Nanobody mutations at a helical surface of HicA

The nanobody considered here covers a mostly helical surface of HicA, the toxin of a toxin-antitoxin system from Fibrobacter. Two helical stretches present aromatic and aliphatic side chains mixed with acidic and basic ones, and a strand residue and a few loop residues complete the site. All structures and effects on binding described here come from computation, and none has been measured.

Target sequence: MQPYISNNKDIRDFVLNILKSKKWEIARHGKHVILRHIEEGANKIFSIPCTPSDSRAFSNFCRDYYRYVREFLIQSGKIQNSIA

Starting nanobody sequence: EVQLLESGGGEVQPGGSLRLSCAASGFTFFLYILSWYRQAPGKQREWVSTIFPGGFTNYAESVKGRFTISRDNAKNTLYLQMSSLRAEDTAVYYCAAALPGVPENFEPPPSEMDYWGQGTLVTVKP

Modelled complex:
């Protein structure tokens, strides 16, 4: 059974692609989807709005998500902090 | 059908500027990681820059401070603004796109790209 994510196809596709990695899990909290990082050493949650009308919130989430993932990879030694 | 079409290449003097464009169609543009790669004659294709959904960008060290990647989601177009061009920037430039997941690096190799353009030639005169 697929958990509900969003009526917005683009948000749904983005989150589903993240979930394919098995490194994140999903839960529902009110109007928001909770995306939890479950890799060893992680303790991060994002709240994603499910409505299609807030493109700024989706953009902000993407920016924060990629920033967080990069930092996690650096701190776990999987990539170098590029210069400096 | 997915299409990526580069344009804006040409000849330029050292120190000059060019703006490359990549017109995209056939996929949900704003969800994709978008990248530029380049290939000089006799060399392997190398990563130049990537822009992620939400606007995070990364650059190869050789182009930092000289090149700026950007995207216009309303026009489904990726750009590369190149300035302070040098002879070693001479190459065929390719745009590429991949649907994101959880990235394992921020300098995606060519093998991670799902779609490619045909390339546009940039020549910086000696």
């Amino acid at each position: 059974m697929q958990p509900y994510i969003s009526n917005n196809k683009d948000i749904r596709d983005f989150v589903l692609n993240i979930l394919k990695s098995k490194k994140w899990e999903i839960a529902r909290h009110g109007k928001h989807v909770i995306l939890r990082h479950i890799e060893e050493g992680a303790n991060k949650i994002f709240s994603i709005p499910c409505t299609p009308s807030d493109s700024r919130a989706f953009s902000n989430f993407c920016r924060d998500y990629y920033r967080y993932v990069r930092e996690f990879l650096i701190q776990s030694g999987k990539i170098q902090n590029s210069i400096a | 059908e997915v299409q990526l079409l580069e344009s804006g290449g040409g000849e330029v003097q050292p120190g000059g500027s060019l703006r490359l464009s990549c017109a995209a169609s056939g996929f949900t543009f704003f969800l994709y990681i978008l990248s530029w790669y380049r290939q000089a004659p006799g060399k392997q294709r190398e990563w130049v820059s990537t822009i992620f959904p939400g606007g995070f960008t990364n650059y190869a060290e050789s182009v930092k401070g000289r090149f700026t990647i950007s995207r216009d989601n309303a026009k489904n177009t990726l750009y590369l603004q190149m300035s302070s061009l040098r002879a070693e920037d001479t190459a065929v430039y390719y745009c590429a796109a991949a649907l994101p997941g959880v990235p394992e690096n921020f300098e995606p190799p060519p093998s991670e790209m799902d779609y490619w353009g045909q390339g546009t030639l940039v020549t910086v005169k000696p």

Residues are numbered sequentially along each chain, without an antibody numbering scheme. The nanobody meets the target through its three binding loops, CDR1, CDR2 and CDR3. Every mutation is in the nanobody, and each mutant is built from and compared with the current lead, the best design up to that point.

T28K, in CDR1, is predicted to strengthen binding. The starting threonine rests against target D10, whereas the longer, positively charged lysine forms a salt bridge with target D13. It also comes near target K9, but the gains apparently outweigh that repulsion. Elsewhere, nanobody L31 shifts from target D10 to D13, and nanobody F56 picks up target Y66. This mutant becomes the current lead.

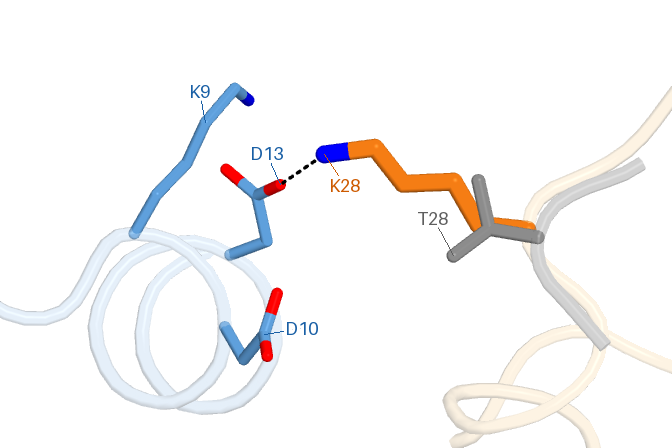
T28K beside target K9, D10 and D13, with the old side chain in gray, the new one in orange and target residues in blue. Only one of the repeated predictions is pictured each time, with dashes for its possible hydrogen bonds; the text goes by what most predictions agree on, which may be fewer bonds.

L31I, also in CDR1, leaves predicted binding about the same. Leucine touches target D13, F14 and F58, while isoleucine, which branches closer to the backbone, keeps only F58. Nanobody F56 also loses target Y66. The contacts do not explain why these losses cost so little, and L31 stays.

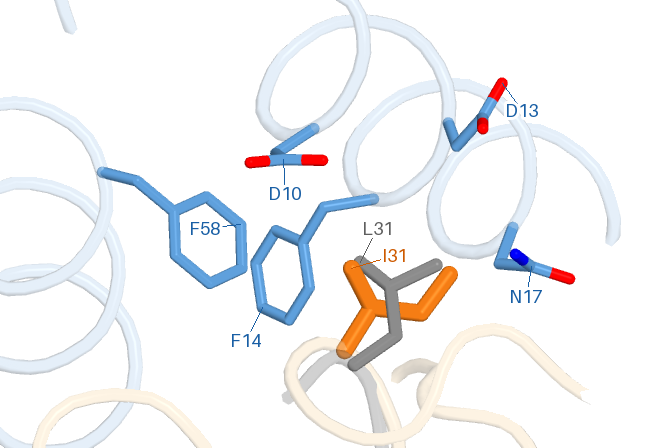
L31I with target D10, D13, F14, N17 and F58.

In CDR3, F106Y is predicted to weaken binding greatly. Phenylalanine lies against target Y66, V69, R70 and L73, along one helix, and with tyrosine the complex cannot be modelled reliably. The only addition is a hydroxyl, so this largely nonpolar patch may lack the room or the hydrogen-bond partner for it.

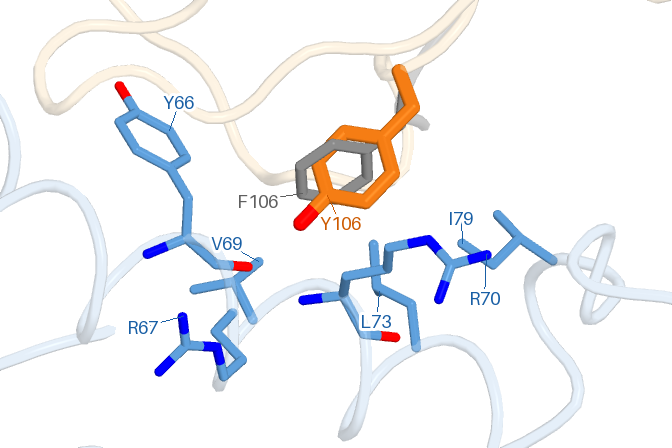
F106Y laid onto the earlier design's pose, with target Y66, V69, R70 and L73.

F106R likewise brings a large predicted weakening of binding. No dependable arrangement emerges to replace the ring's contacts with the helix. Arginine would plausibly put a charge against the target's nonpolar V69 and L73, close to the like charge of its R70. The lead keeps F106.

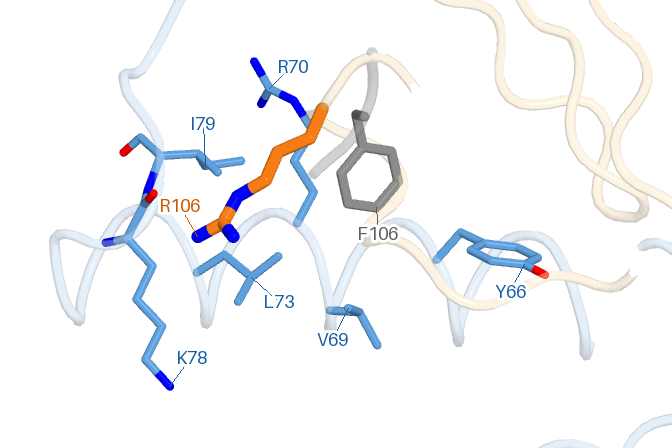
F106R superimposed on the earlier design's pose, near target Y66, V69, R70, L73 and K78.

F52L, in CDR2, is predicted to weaken binding sharply. Phenylalanine has a single partner, target Y66, yet with leucine the nanobody's placement becomes uncertain. Being hydrophobic is apparently not enough here, and leucine may lack the reach or flat face needed to meet the tyrosine ring. The mutation is dropped.

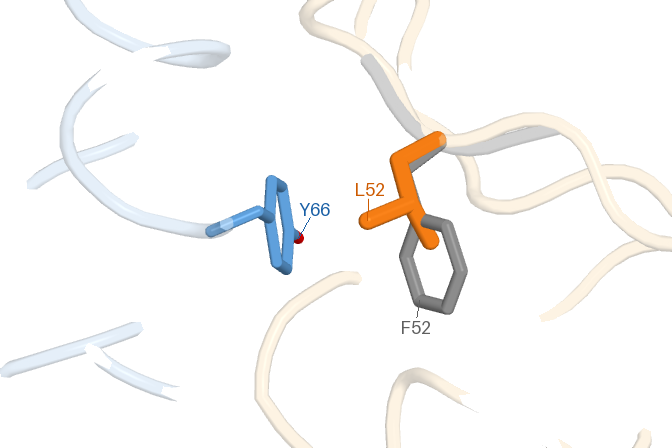
F52L overlaid on the earlier design's pose, beside target Y66.

With F30R, in CDR1, binding is predicted to strengthen. Phenylalanine lies against target D10 and F58, and arginine keeps both contacts while adding a salt bridge to D10. Nanobody L31 also regains its contact with that aspartate. A hydrocarbon stem with a charged tip seems well suited to a spot where a ring adjoins an acid. The current lead is now T28K+F30R.

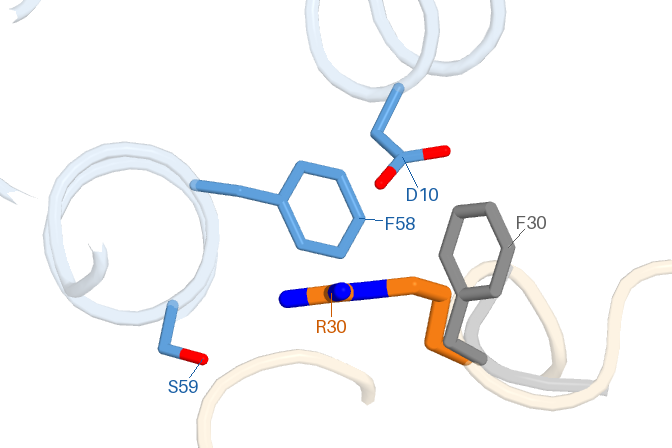
F30R with target D10, F58 and S59.

F106Q is predicted to weaken binding severely. Where phenylalanine covers target Y66, V69, R70 and L73, glutamine yields no trustworthy model of the complex. Glutamine is neutral, so charge alone cannot account for the losses at this position. All three replacements add polar groups, which suggests a need for a fully nonpolar side chain.

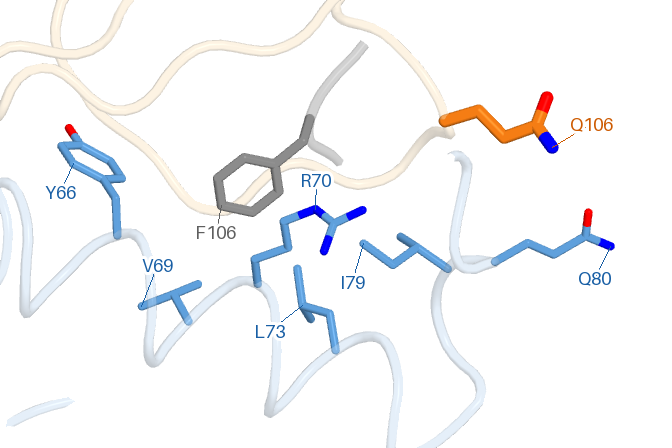
F106Q placed on the earlier design's pose, with target Y66, V69, R70, L73 and I79.

L99N, in CDR3, makes no appreciable difference to predicted binding. Leucine and asparagine both merely graze target N17, so there is probably little interaction to gain or lose. The lead retains leucine.

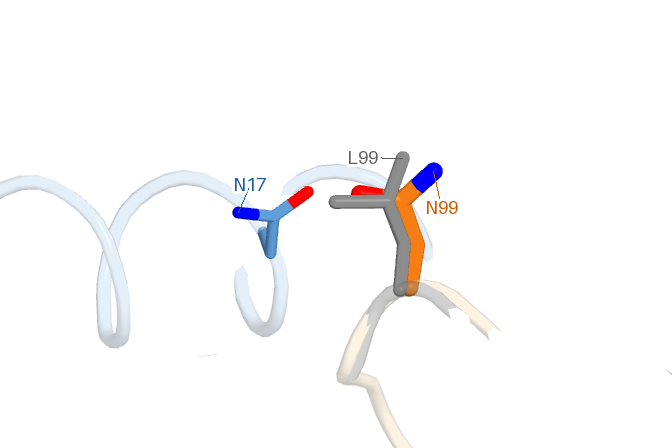
L99N beside target N17.

For F52S, the prediction is much weaker binding. The modelled complex is too uncertain for new contacts to be assigned. Small, polar serine presumably cannot span the distance to target Y66 that phenylalanine bridges, and F52 remains.

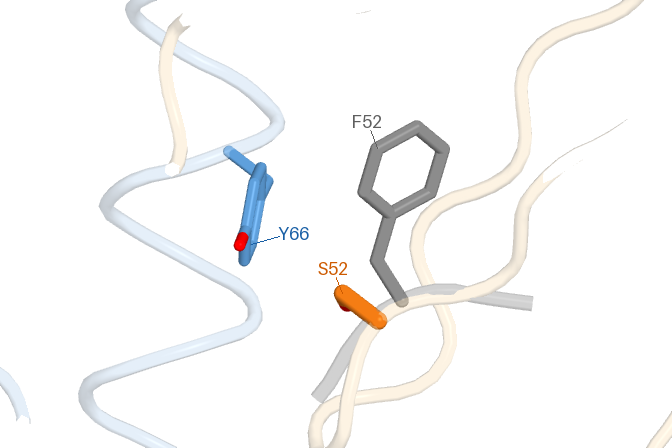
F52S beside target Y66.

F56V, in CDR2, is predicted to strengthen binding. Phenylalanine contacts target Y66, R67 and R70, while valine sits against target R63 and Y66. The neighbouring nanobody residue, T57, gains a backbone hydrogen bond to target R70. Removing the bulky ring may let that arginine approach the loop, an example of how a smaller side chain can help through its neighbour. The current lead becomes T28K+F30R+F56V.

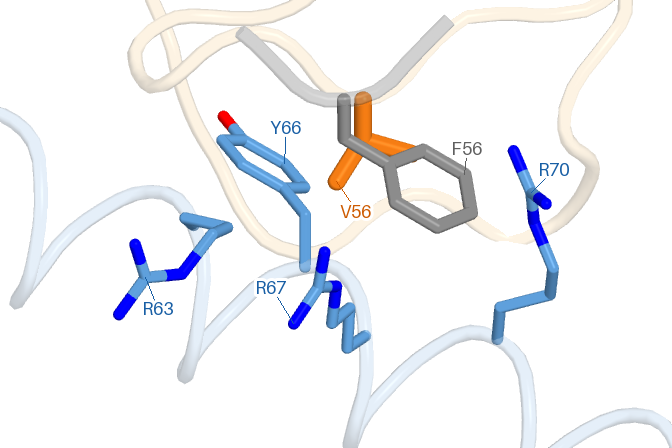
F56V with target R63, Y66, R67 and R70.

Predicted binding holds about level with V56I. Isoleucine touches target R63 and Y66 just as valine does, although the hydrogen bond from nanobody T57 to target R70 disappears. That bond is therefore unlikely to be the whole reason for valine's advantage, and the fit of a branched aliphatic side chain may matter more. Valine stays.

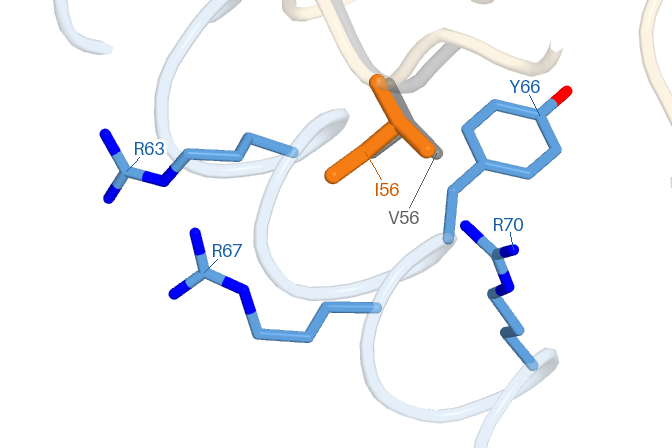
V56I among target R63, Y66, R67 and R70.

E104Y, in CDR3, is predicted to weaken binding greatly. Glutamate forms a salt bridge with target K23. Tyrosine instead lies against target K23, W24, V69 and L73 and hydrogen-bonds to W24, H37 and E39. Meanwhile nanobody R30 loses its packing against target D10, nanobody P100 leaves target N17, and nanobody G101 loses its backbone hydrogen bond to target Y65. The new contacts apparently cannot repay the lost charge pair and the disturbance elsewhere, so E104 is kept.

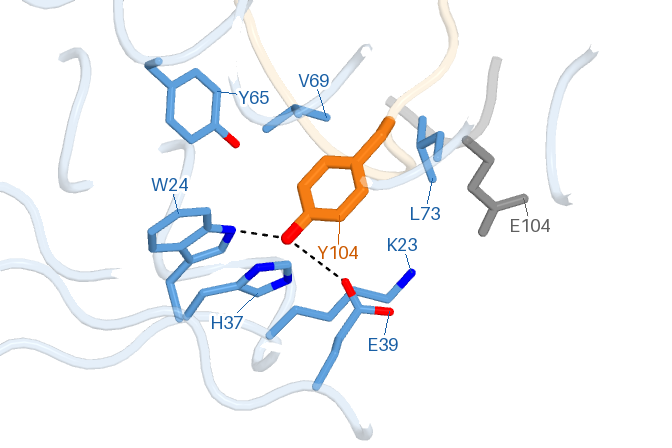
E104Y with target K23, W24, H37, E39, V69 and L73.

L99Q has essentially no effect on predicted binding. Leucine only brushes target N17, and glutamine reaches N17 and K20 just as lightly. As with asparagine, the position appears peripheral, and the lead is unchanged.

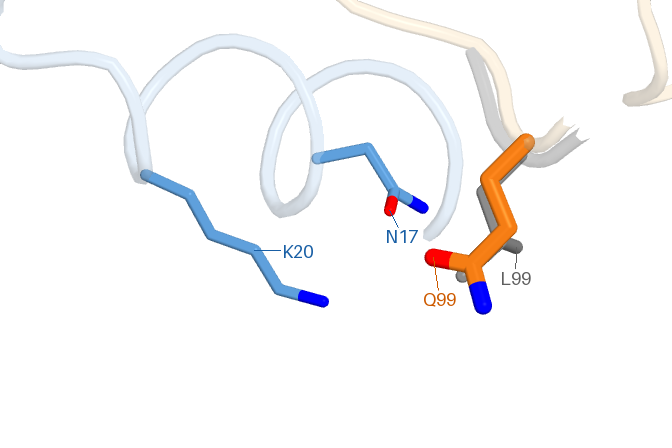
L99Q near target N17 and K20.

In CDR2, P53M is predicted to weaken binding. Proline nestles against target F14, C62 and Y66. Methionine keeps these and extends to target F58, but nanobody R30 loses its own contact with that ring. The longer side chain may compete for space, and the loop may miss proline's rigidity. Proline is retained.

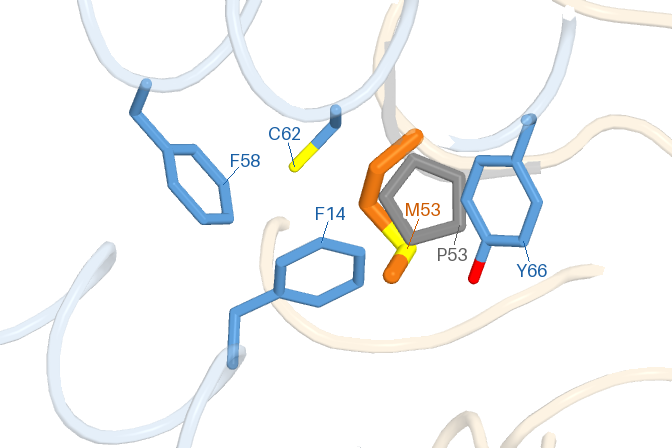
P53M with target F14, F58, C62 and Y66.

Binding is also predicted to weaken with V102I, in CDR3. Valine fits against target I18, S21, K23 and W24, whereas isoleucine touches K20 and S21. The loop's other contacts rearrange: nanobody G101 loses its backbone hydrogen bond to target Y65, and nanobody P103 leaves target Y66. Nanobody P100 trades packing for a backbone hydrogen bond at target N17, and nanobody E104 gains a hydrogen bond to target Y65 and a contact with V69. One extra carbon seems enough to push the loop into a poorer fit, and V102 stays.

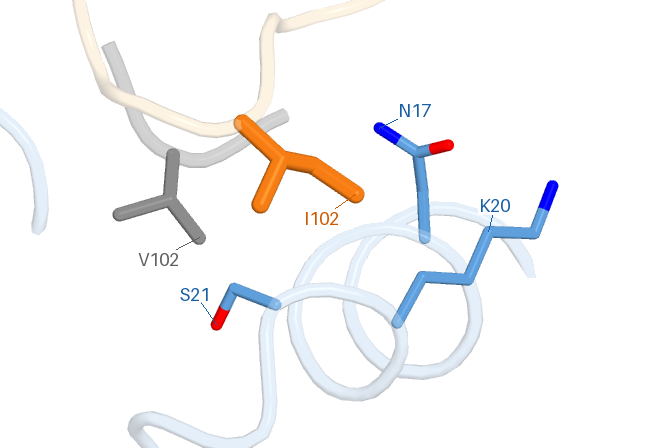
V102I with the old nanobody laid onto the new pose, near target N17, K20 and S21.

R30I is predicted to leave binding roughly unchanged. Isoleucine keeps the contact with target F58 but gives up both the packing and the salt bridge at target D10. Nanobody K28 now pairs with that aspartate, which may compensate. A charge at position 30 thus appears dispensable, though the lead keeps arginine.

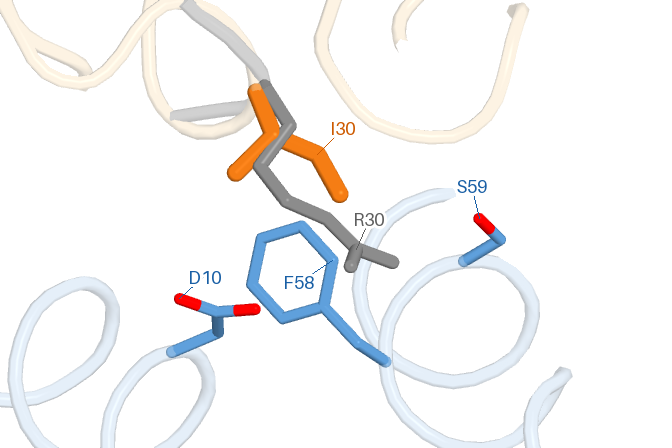
R30I with target D10, F58 and S59.

F52K is predicted to weaken binding, though less than leucine or serine at this position. Lysine still reaches target Y66, perhaps because its long stem partly substitutes for the ring. In CDR3, however, P100, G101 and V102 lose their respective contacts with target N17, Y65 and K23. The mutation is not carried forward.

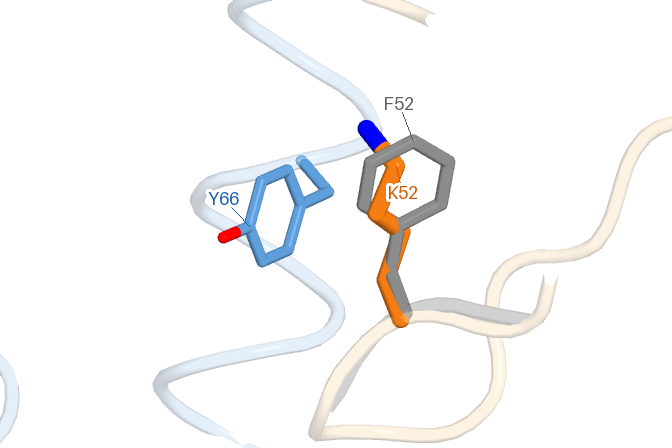
F52K beside target Y66.

With R30K, predicted binding neither rises nor falls appreciably. Lysine reproduces arginine's contacts with target D10 and F58, including the salt bridge, and nanobody K28 also pairs with the aspartate. The two basic residues seem interchangeable here, and R30 remains.

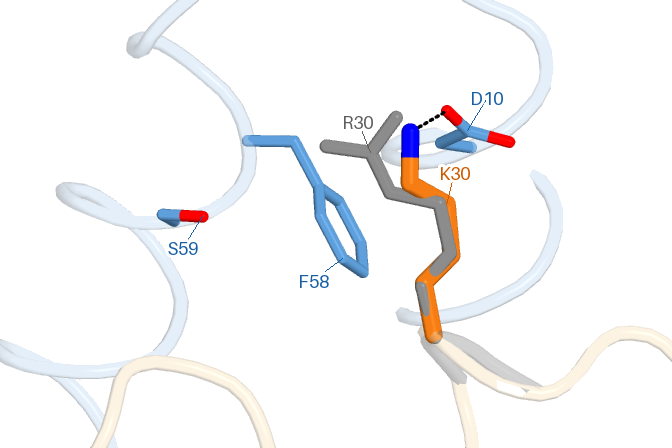
R30K near target D10, F58 and S59.

R30Y is predicted to weaken binding sharply. Tyrosine still touches target D10 and F58 and adds a hydrogen bond to target K9, but the salt bridge is gone and nanobody K28 supplies no replacement. Nanobody L31 also loses target D10, and moving K28 away from the like charge of target K9 does not rescue the mutant. A bulky ring beside an unpaired aspartate may be the difficulty, which would also fit arginine's advantage over the original phenylalanine.

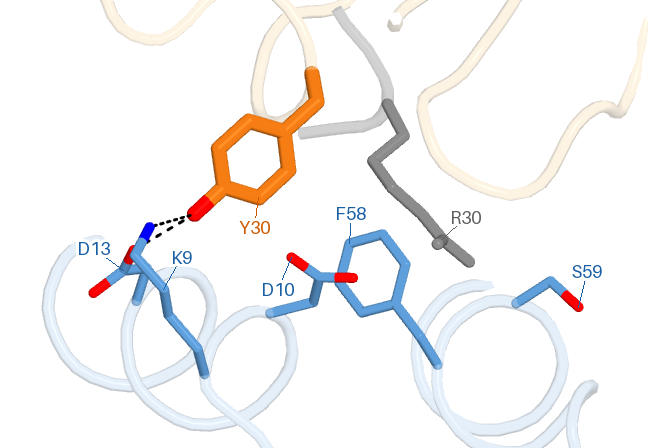
R30Y with target K9, D10, D13, F58 and S59.

The best design in the series is T28K+F30R+F56V. It is predicted to bind much more strongly than the starting nanobody, and its interface is modelled with confidence.

Final nanobody sequence: EVQLLESGGGEVQPGGSLRLSCAASGFKFRLYILSWYRQAPGKQREWVSTIFPGGVTNYAESVKGRFTISRDNAKNTLYLQMSSLRAEDTAVYYCAAALPGVPENFEPPPSEMDYWGQGTLVTVKP

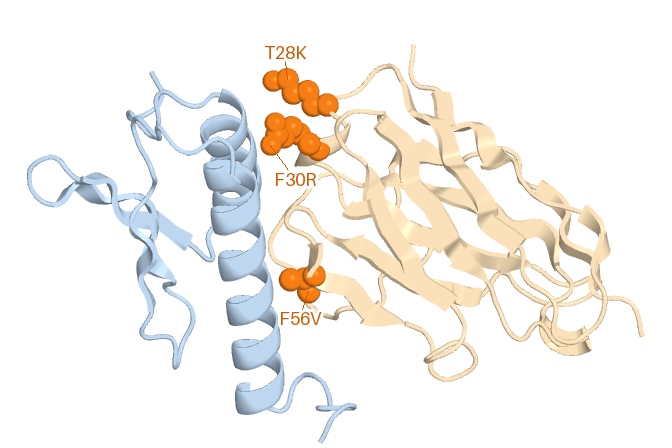
The whole final complex, with the target in pale blue, the nanobody in pale orange and the side chains that differ from the start as orange spheres.

Against this surface, the predictions favor a closely fitted nonpolar core around target Y66. The nanobody does best with phenylalanine at both 52 and 106, proline at 53, and valine or isoleucine in place of the ring at 56. In CDR3, valine at 102 is preferred to the larger isoleucine, and every mutant seen to lose the backbone hydrogen bond from nanobody G101 to target Y65 fares worse.

Around that core, the predictions favor complementary charges: lysine at 28 for target D13, glutamate at 104 for target K23, and arginine or lysine at 30 for target D10. Isoleucine also serves at 30, with nanobody K28 taking over the salt bridge. Position 99 tolerates polar amides, and position 31 accepts either leucine or isoleucine. The changes to avoid are polar groups at 106, loss of the ring at 52, aromatic side chains at 30 or 104, and extra bulk at 53 or 102, even where the larger residue adds contacts of its own.